Editing a minibinder against a PD-(D/E)XK endonuclease-like protein

The target is a PD-(D/E)XK endonuclease-like domain-containing protein from Pseudomonadota.

Target sequence: MVNVAPWSFSKIKSFEQCPKQFYHEKILKEYPFVPTQATIYGNAFHKAAELYIKDGTALPDEFQFAQEFLDKLADKRGVKFCERKMGITEDLKACGFYDKRVWFRGIADLLIVDVLGDVAWIVDYKTSKSSKHADKGQLELMALAAFAHFPEIKKVRAGLVFVLVNDLVNHTYTEHDKGDLWEKWIGKFNNMKEAAGADTWNARPNGLCRRHCPVVECIHNGANA

Starting minibinder, the first working design: MEKKERVIITKEQFELVRKKQPEIVNDPENLRKFKEAKGDEVNIALTEEQAIKLLKLFKKHGY

Every structure and every binding effect described here was predicted by computer, and none was measured in the lab.

1. Problem: E5Q + R6N change neighbors in the binder's first strand, K59R sits on its last helix, and G62S lies in the tail. Can the working design absorb all four? Solution: This variant is predicted to bind worse, so the starting sequence remains the working design. There, Glu5 forms a salt bridge with the target's Arg84 and rests on Phe81, Arg6 lies against Lys54, Lys59 pairs with Asp118, and Gly62 only grazes Leu116. The model finds no reliable pose for the variant. Neutral glutamine cannot keep the salt bridge to Arg84, which may contribute, but the four edits are not separated.

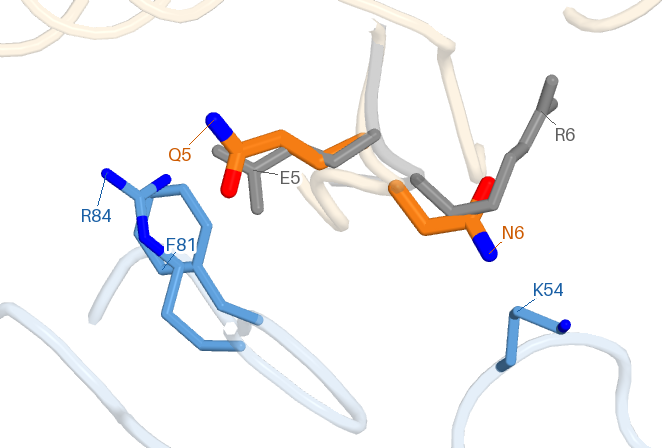
Close-up of E5Q + R6N laid onto the earlier pose, with old side chains gray, new ones orange, and the target's Lys54, Phe81 and Arg84 blue. In every panel, a dashed line is a polar contact in that particular model; the text goes by what most predictions agree on, which may be fewer bonds.

2. Problem: Glu48 is on the last helix, facing the target. What happens if E48K reverses its charge? Solution: The edit is predicted to diminish binding, and the working design is unchanged. Glu48 forms a salt bridge with the target's Arg84 and a hydrogen bond with His149. With lysine, no dependable pose emerges, so the new contacts can't be read. Two positive charges, Lys48 and Arg84, would probably repel each other.

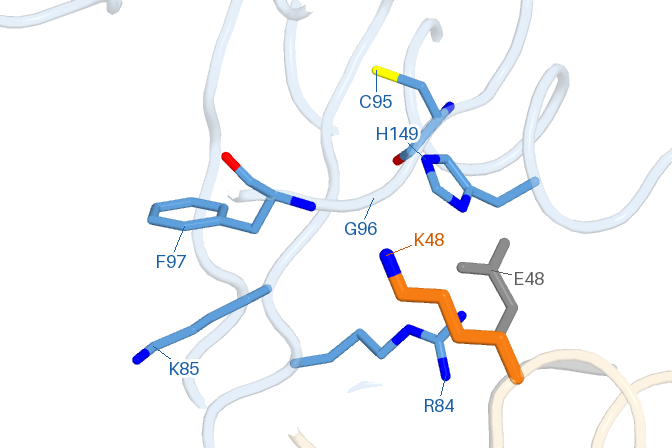
Close-up of E48K laid onto the earlier pose, near the target's Arg84 and His149.

3. Problem: N30S + E36N fall on the third helix, and E41R is in the loop after it. Does this set help? Solution: It is predicted to bind much better and becomes the new working design. Positions 30 and 36 have no steady target contact before or after. Glu41 had a salt bridge with the target's Lys80; Arg41 instead hydrogen-bonds to the backbone of Tyr52 and rests on Ala74. Elsewhere, the binder's Lys33 gains a salt bridge with Asp55, and Ile52 meets Phe150. Arginine's longer side chain may suit this patch better, though the edits came together.

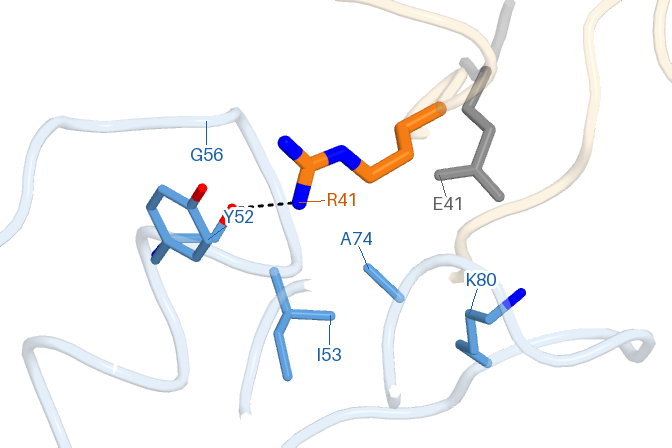
Close-up of E41R, with the target's Tyr52, Ile53, Gly56, Ala74 and Lys80.

4. Problem: V7L is in the first strand, N43S in the second, and E48L on the last helix. Are these smaller, greasier or less charged side chains acceptable? Solution: The variant is predicted to bind far more weakly, and the working design stands. Leu7 keeps Val7's contact with the target's Phe81 and adds Val79. Asn43, however, had hydrogen bonds to the Lys54 backbone and to Asp55, while Ser43 just brushes Lys54. Leu48 replaces Glu48's salt bridge and hydrogen bond with faint touches. The Lys33–Asp55 and Ile52–Phe150 contacts vanish too. Lost polar partners are a likely cause, but no single edit can be blamed.

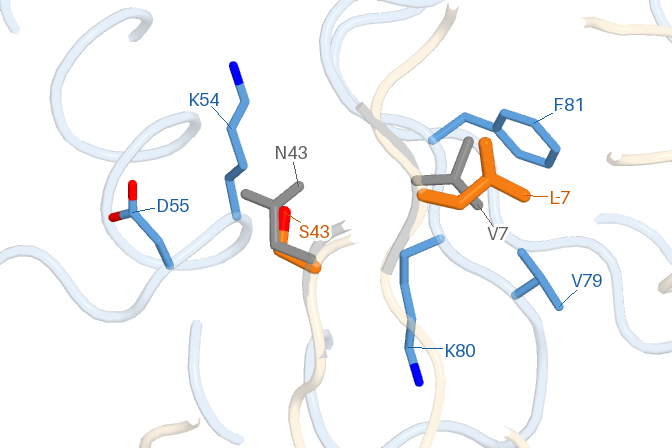
Close-up of V7L + N43S, with the target's Lys54, Asp55, Val79, Lys80 and Phe81.

5. Problem: I8P lands in the middle of the first strand, Q13Y on the first helix, and E48I + K59E on the last. Can the interface take them? Solution: Binding is predicted to be far worse, so nothing is carried forward. Ile8 rests on the target's Lys54 and Lys80 and pairs with Lys80 backbone to backbone. Gln13 hardly meets Val79, Glu48 holds Arg84 and His149, and Lys59 forms a salt bridge with Asp118. The variant's pose is too uncertain to show what replaces these. K59E would set a negative charge near negative Asp118, one plausible cost among several.

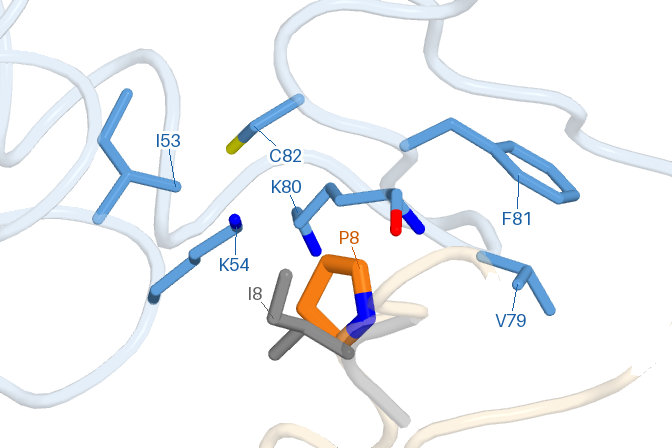
Close-up of I8P laid onto the earlier pose, with the target's Lys54, Val79, Lys80 and Phe81.

6. Problem: I52V trims one carbon from a side chain on the last helix. Is that carbon needed? Solution: The variant is predicted to bind about equally well, and the working design is kept. Ile52 rests on the target's Phe150; Val52 has no steady contact, as its smaller size might suggest. Asn43 also loses its hydrogen bond to the Lys54 backbone. The contacts don't explain why these losses cost so little.

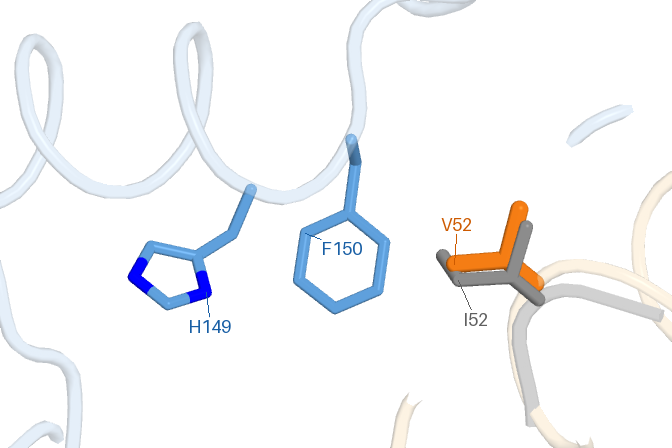
Close-up of I52V, with the target's His149 and Phe150.

7. Problem: Ala51, on the last helix, is small. What does A51R do, given that the target's Arg84 is nearby? Solution: This single edit is predicted to boost binding and becomes part of the working design. Ala51 touched the target's Phe81; Arg51 covers both Phe81 and Phe150, despite sitting close to the like charge of Arg84. Val7 now reaches Val79, and Arg41 gains contact with Tyr52 and a salt bridge with Asp71. In exchange, Arg41 leaves Ala74, Asn43 loses the Lys54 backbone, and Glu48 loses its salt bridge with Arg84. The larger surface of arginine probably outweighs the repulsion.

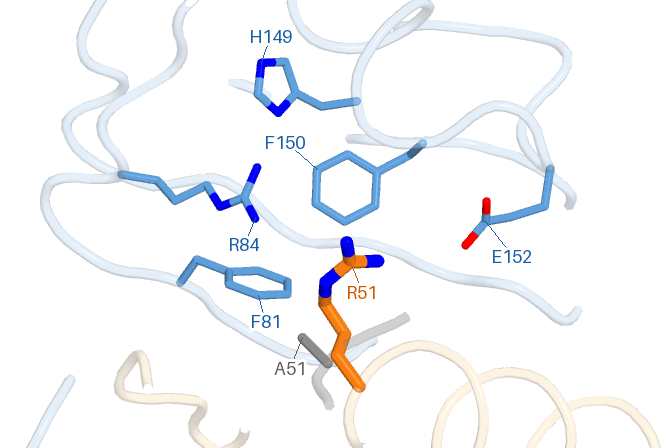
Close-up of A51R, with the target's Phe81, Arg84 and Phe150.

8. Problem: I8Q is in the first strand, R41S in the loop before the second, L55F on the last helix, and G62L in the tail. Does the combination hold up? Solution: It is predicted to bind far worse, and the working design stays put. Ile8 pairs with the target's Lys80, Arg41 engages Tyr52 and Asp71, Leu55 sits among Val79, Val115 and Phe150, and Gly62 skims Leu116. No convincing pose is found for the variant. Short, neutral serine cannot form Arg41's salt bridge with Asp71, a probable part of the loss, but only a part that can be guessed at.

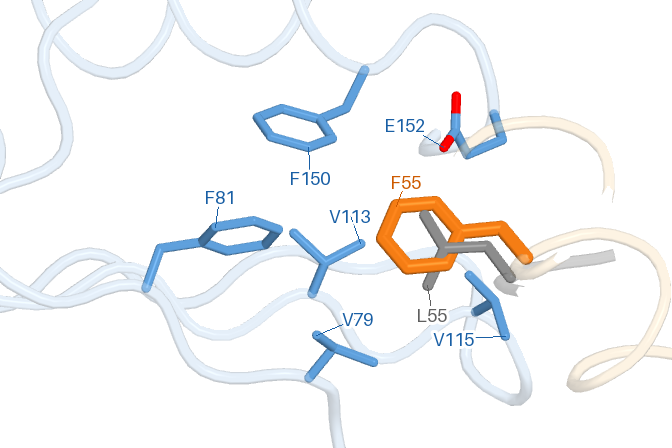
Close-up of L55F, with the target's Val79, Val113, Val115 and Phe150.

9. Problem: Tyr63 is the binder's last residue. Would the bulkier aromatic ring of Y63W do more? Solution: It is predicted to bind more weakly, so tyrosine remains. Tyr63 makes light contact with the target's Arg77 and Leu116, and Trp63 makes equally light contact with Val115 and Leu116. So small a change in contacts doesn't explain the drop.

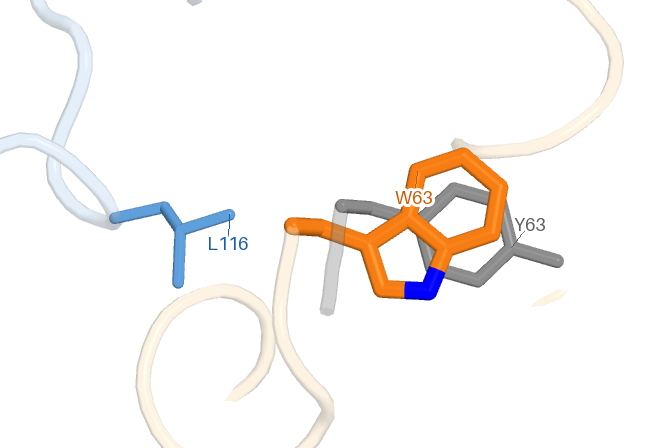
Close-up of Y63W, with the target's Leu116.

10. Problem: N36E is on the third helix, R41E in the following loop, and R51A + F58L on the last helix. Two of these restore starting residues at 41 and 51. What follows? Solution: Binding is predicted to be far weaker, and the working design is retained. The whole pose shifts. Position 36 stays free of the target, Glu41 only nears Asp75 and Arg77, Ala51 barely meets Val79, and Leu58 moves from Phe58's place on Val79 to Val115. Arg6 gains contacts with Lys54 and Lys80, but Glu5 loses its salt bridge with Arg84, Val7 leaves Phe81, and Ile8 leaves Lys54. Negative Glu41 near Asp75 is likely unfavorable, though the edits can't be untangled.

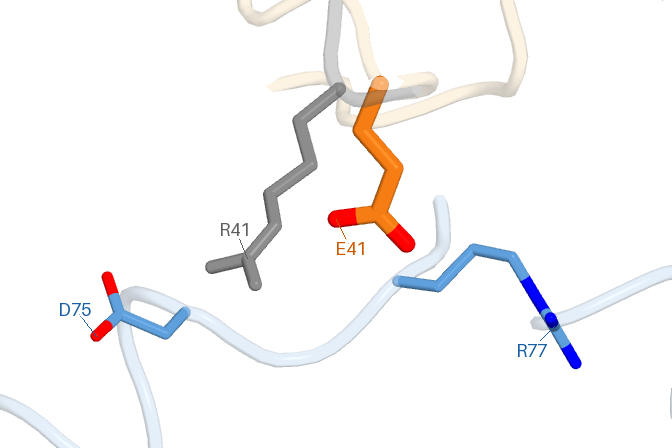
Close-up of R41E, with the old binder laid onto the new pose and the target's Asp75 and Arg77.

11. Problem: N43S now comes alone, in the second strand. Does serine serve as well as asparagine? Solution: No; the variant is predicted to bind worse, and Asn43 is kept. Its hydrogen bond to the target's Asp55 gives way to a slight touch on Lys54. Lys33 also loses its salt bridge with Asp55, and Arg41 trades Tyr52 for Ala74, while Glu5 picks up contact with Arg84. Serine is shorter and may not reach Asp55.

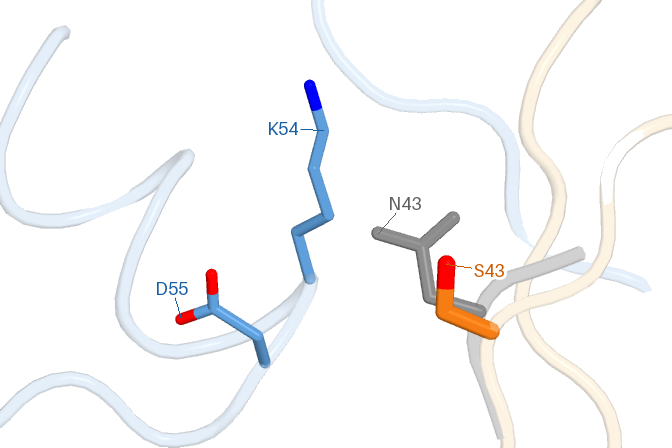
Close-up of N43S, with the target's Lys54 and Asp55.

12. Problem: I8Q + R41S return, this time with Y63L in the tail instead of L55F + G62L. Is the result any different? Solution: The variant is again predicted to bind far worse, and the working design holds. At stake are Ile8's pairing with the target's Lys80, Arg41's contacts with Tyr52 and Asp71, and Tyr63's light touch on Arg77 and Leu116. The model again offers no firm pose. A loss this large therefore doesn't require L55F or G62L; polar glutamine in place of greasy Ile8 may contribute.

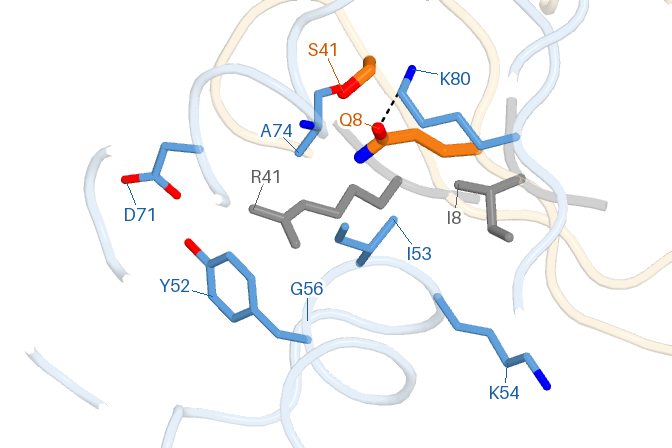
Close-up of I8Q + R41S, with the target's Lys54, Tyr52, Asp71 and Lys80.

13. Problem: Position 43 is tested once more, with N43V. Can a greasy side chain do the job? Solution: The edit is predicted to diminish binding, and asparagine stays. Val43 rests on the target's Lys54 but gives up the hydrogen bond to Asp55, which a nonpolar side chain cannot make. Lys33 loses Asp55 as well, and Arg41 loses both Tyr52 and its salt bridge with Asp71. Glu5 gains contact with Arg84.

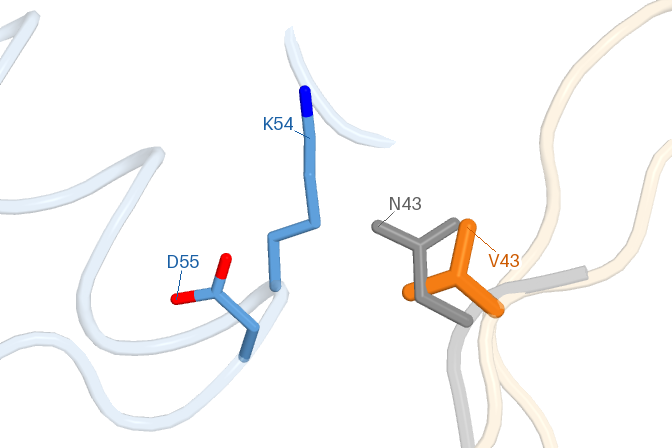
Close-up of N43V, with the target's Lys54 and Asp55.

14. Problem: Gln13, on the first helix, has no steady contact in the working design. Does Q13M make use of the spot? Solution: Predicted binding is essentially unchanged, so the edit is not adopted. Met13 lightly touches the target's Gly78 and Val79. Meanwhile Arg41 drops Tyr52 and turns to Asp71, Ala74 and Asp75. The small greasy gain may simply be offset by that rearrangement.

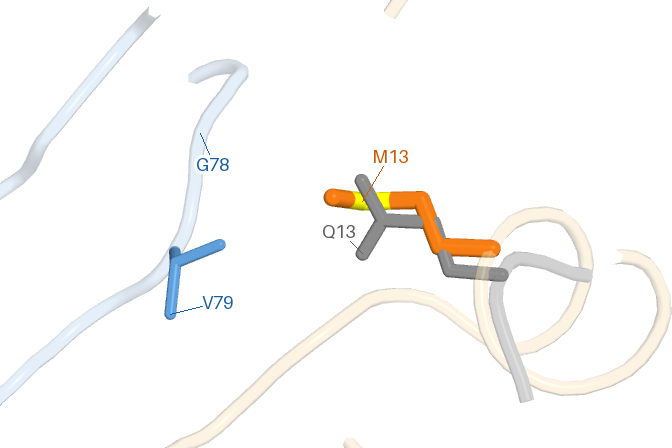
Close-up of Q13M, with the target's Gly78 and Val79.

15. Problem: K3E is near the start of the chain, K33Q on the third helix, and R51F + L54V on the last. Do they work together? Solution: They are predicted to bind far more weakly, and the working design is untouched. Lys3 has no steady contact, but Lys33 forms a salt bridge with the target's Asp55, Arg51 covers Phe81 and Phe150, and Leu54 lightly meets Val79. The variant yields no pose worth interpreting. Neutral glutamine cannot keep the salt bridge to Asp55, a likely but unproven factor.

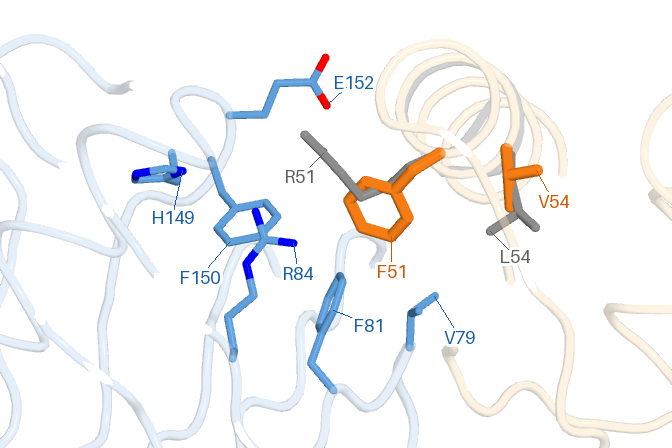
Close-up of R51F + L54V, with the target's Val79, Phe81, Arg84 and Phe150.

16. Problem: Q13M comes back with K3E near the start of the chain, A45P in the second strand, and G62P in the tail. Does the company matter? Solution: This variant is predicted to bind better and becomes the working design. Positions 3 and 45 touch nothing steadily before or after, and Pro62 grazes the target's Leu116 as Gly62 did. Met13 now sits firmly on Gly78 and Val79. Arg41 adds a hydrogen bond to the Ile53 backbone, and Asn43 gains contact with Lys54 and Asp55, while Val7 leaves Val79. Greasy methionine suits Val79, but Q13M alone changed little, so the contacts don't reveal which edits bring the gain.

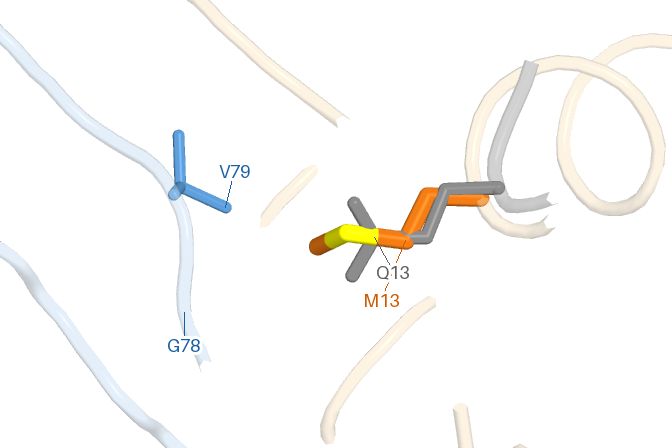
Close-up of Q13M, with the target's Gly78 and Val79.

That last variant is the best design overall, and it is predicted to bind far better than the start.

Final design: MEEKERVIITKEMFELVRKKQPEIVNDPESLRKFKNAKGDRVNIPLTEEQRIKLLKLFKKHPY

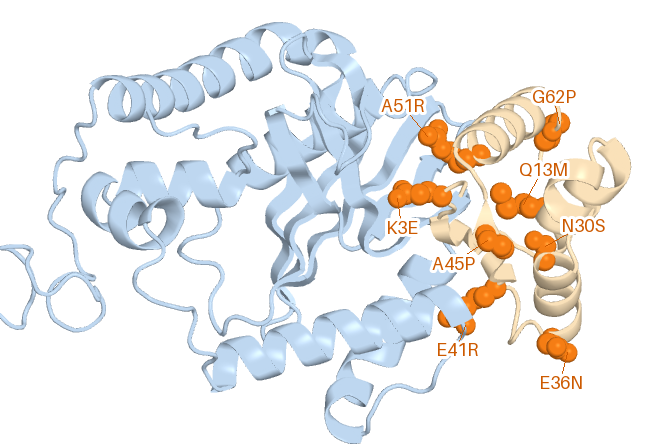
The whole final complex, target pale blue and binder pale orange, with side chains that differ from the start as orange spheres.

What this target wants from a binder

The predictions favor a greasy core with well-placed charges around it. In the final model, the binder's Val7, Ile9, Met13, Leu54, Leu55 and Phe58 cover the target's Val79, Phe81, Val113, Val115 and Phe150, while Ile8 pairs with Lys80 along the strand. Greasy side chains look right here, although replacements in this core were mostly tried in groups. Ile52, at the edge, tolerates trimming to valine.

The clearest lessons come from single edits. Position 43 favors asparagine, which can hydrogen-bond to Asp55; serine and valine each do worse. Position 51 favors arginine over alanine, covering Phe81 and Phe150. Position 63 favors tyrosine over tryptophan, for reasons the contacts leave open. Position 48 favors glutamate over lysine, even though its salt bridge with Arg84 is absent from the later models.

Other preferences are more tentative. Arginine at 41 reaches the Tyr52 and Ile53 backbones and Asp71, and variants with glutamate or serine there fare far worse, always alongside other edits. Glu5 facing Arg84, Lys33 facing Asp55 and Lys59 facing Asp118 look worth keeping on the same terms. What the predictions advise against is placing like charges opposite these partners without enough new contact to compensate, or giving up the polar group that meets Asp55.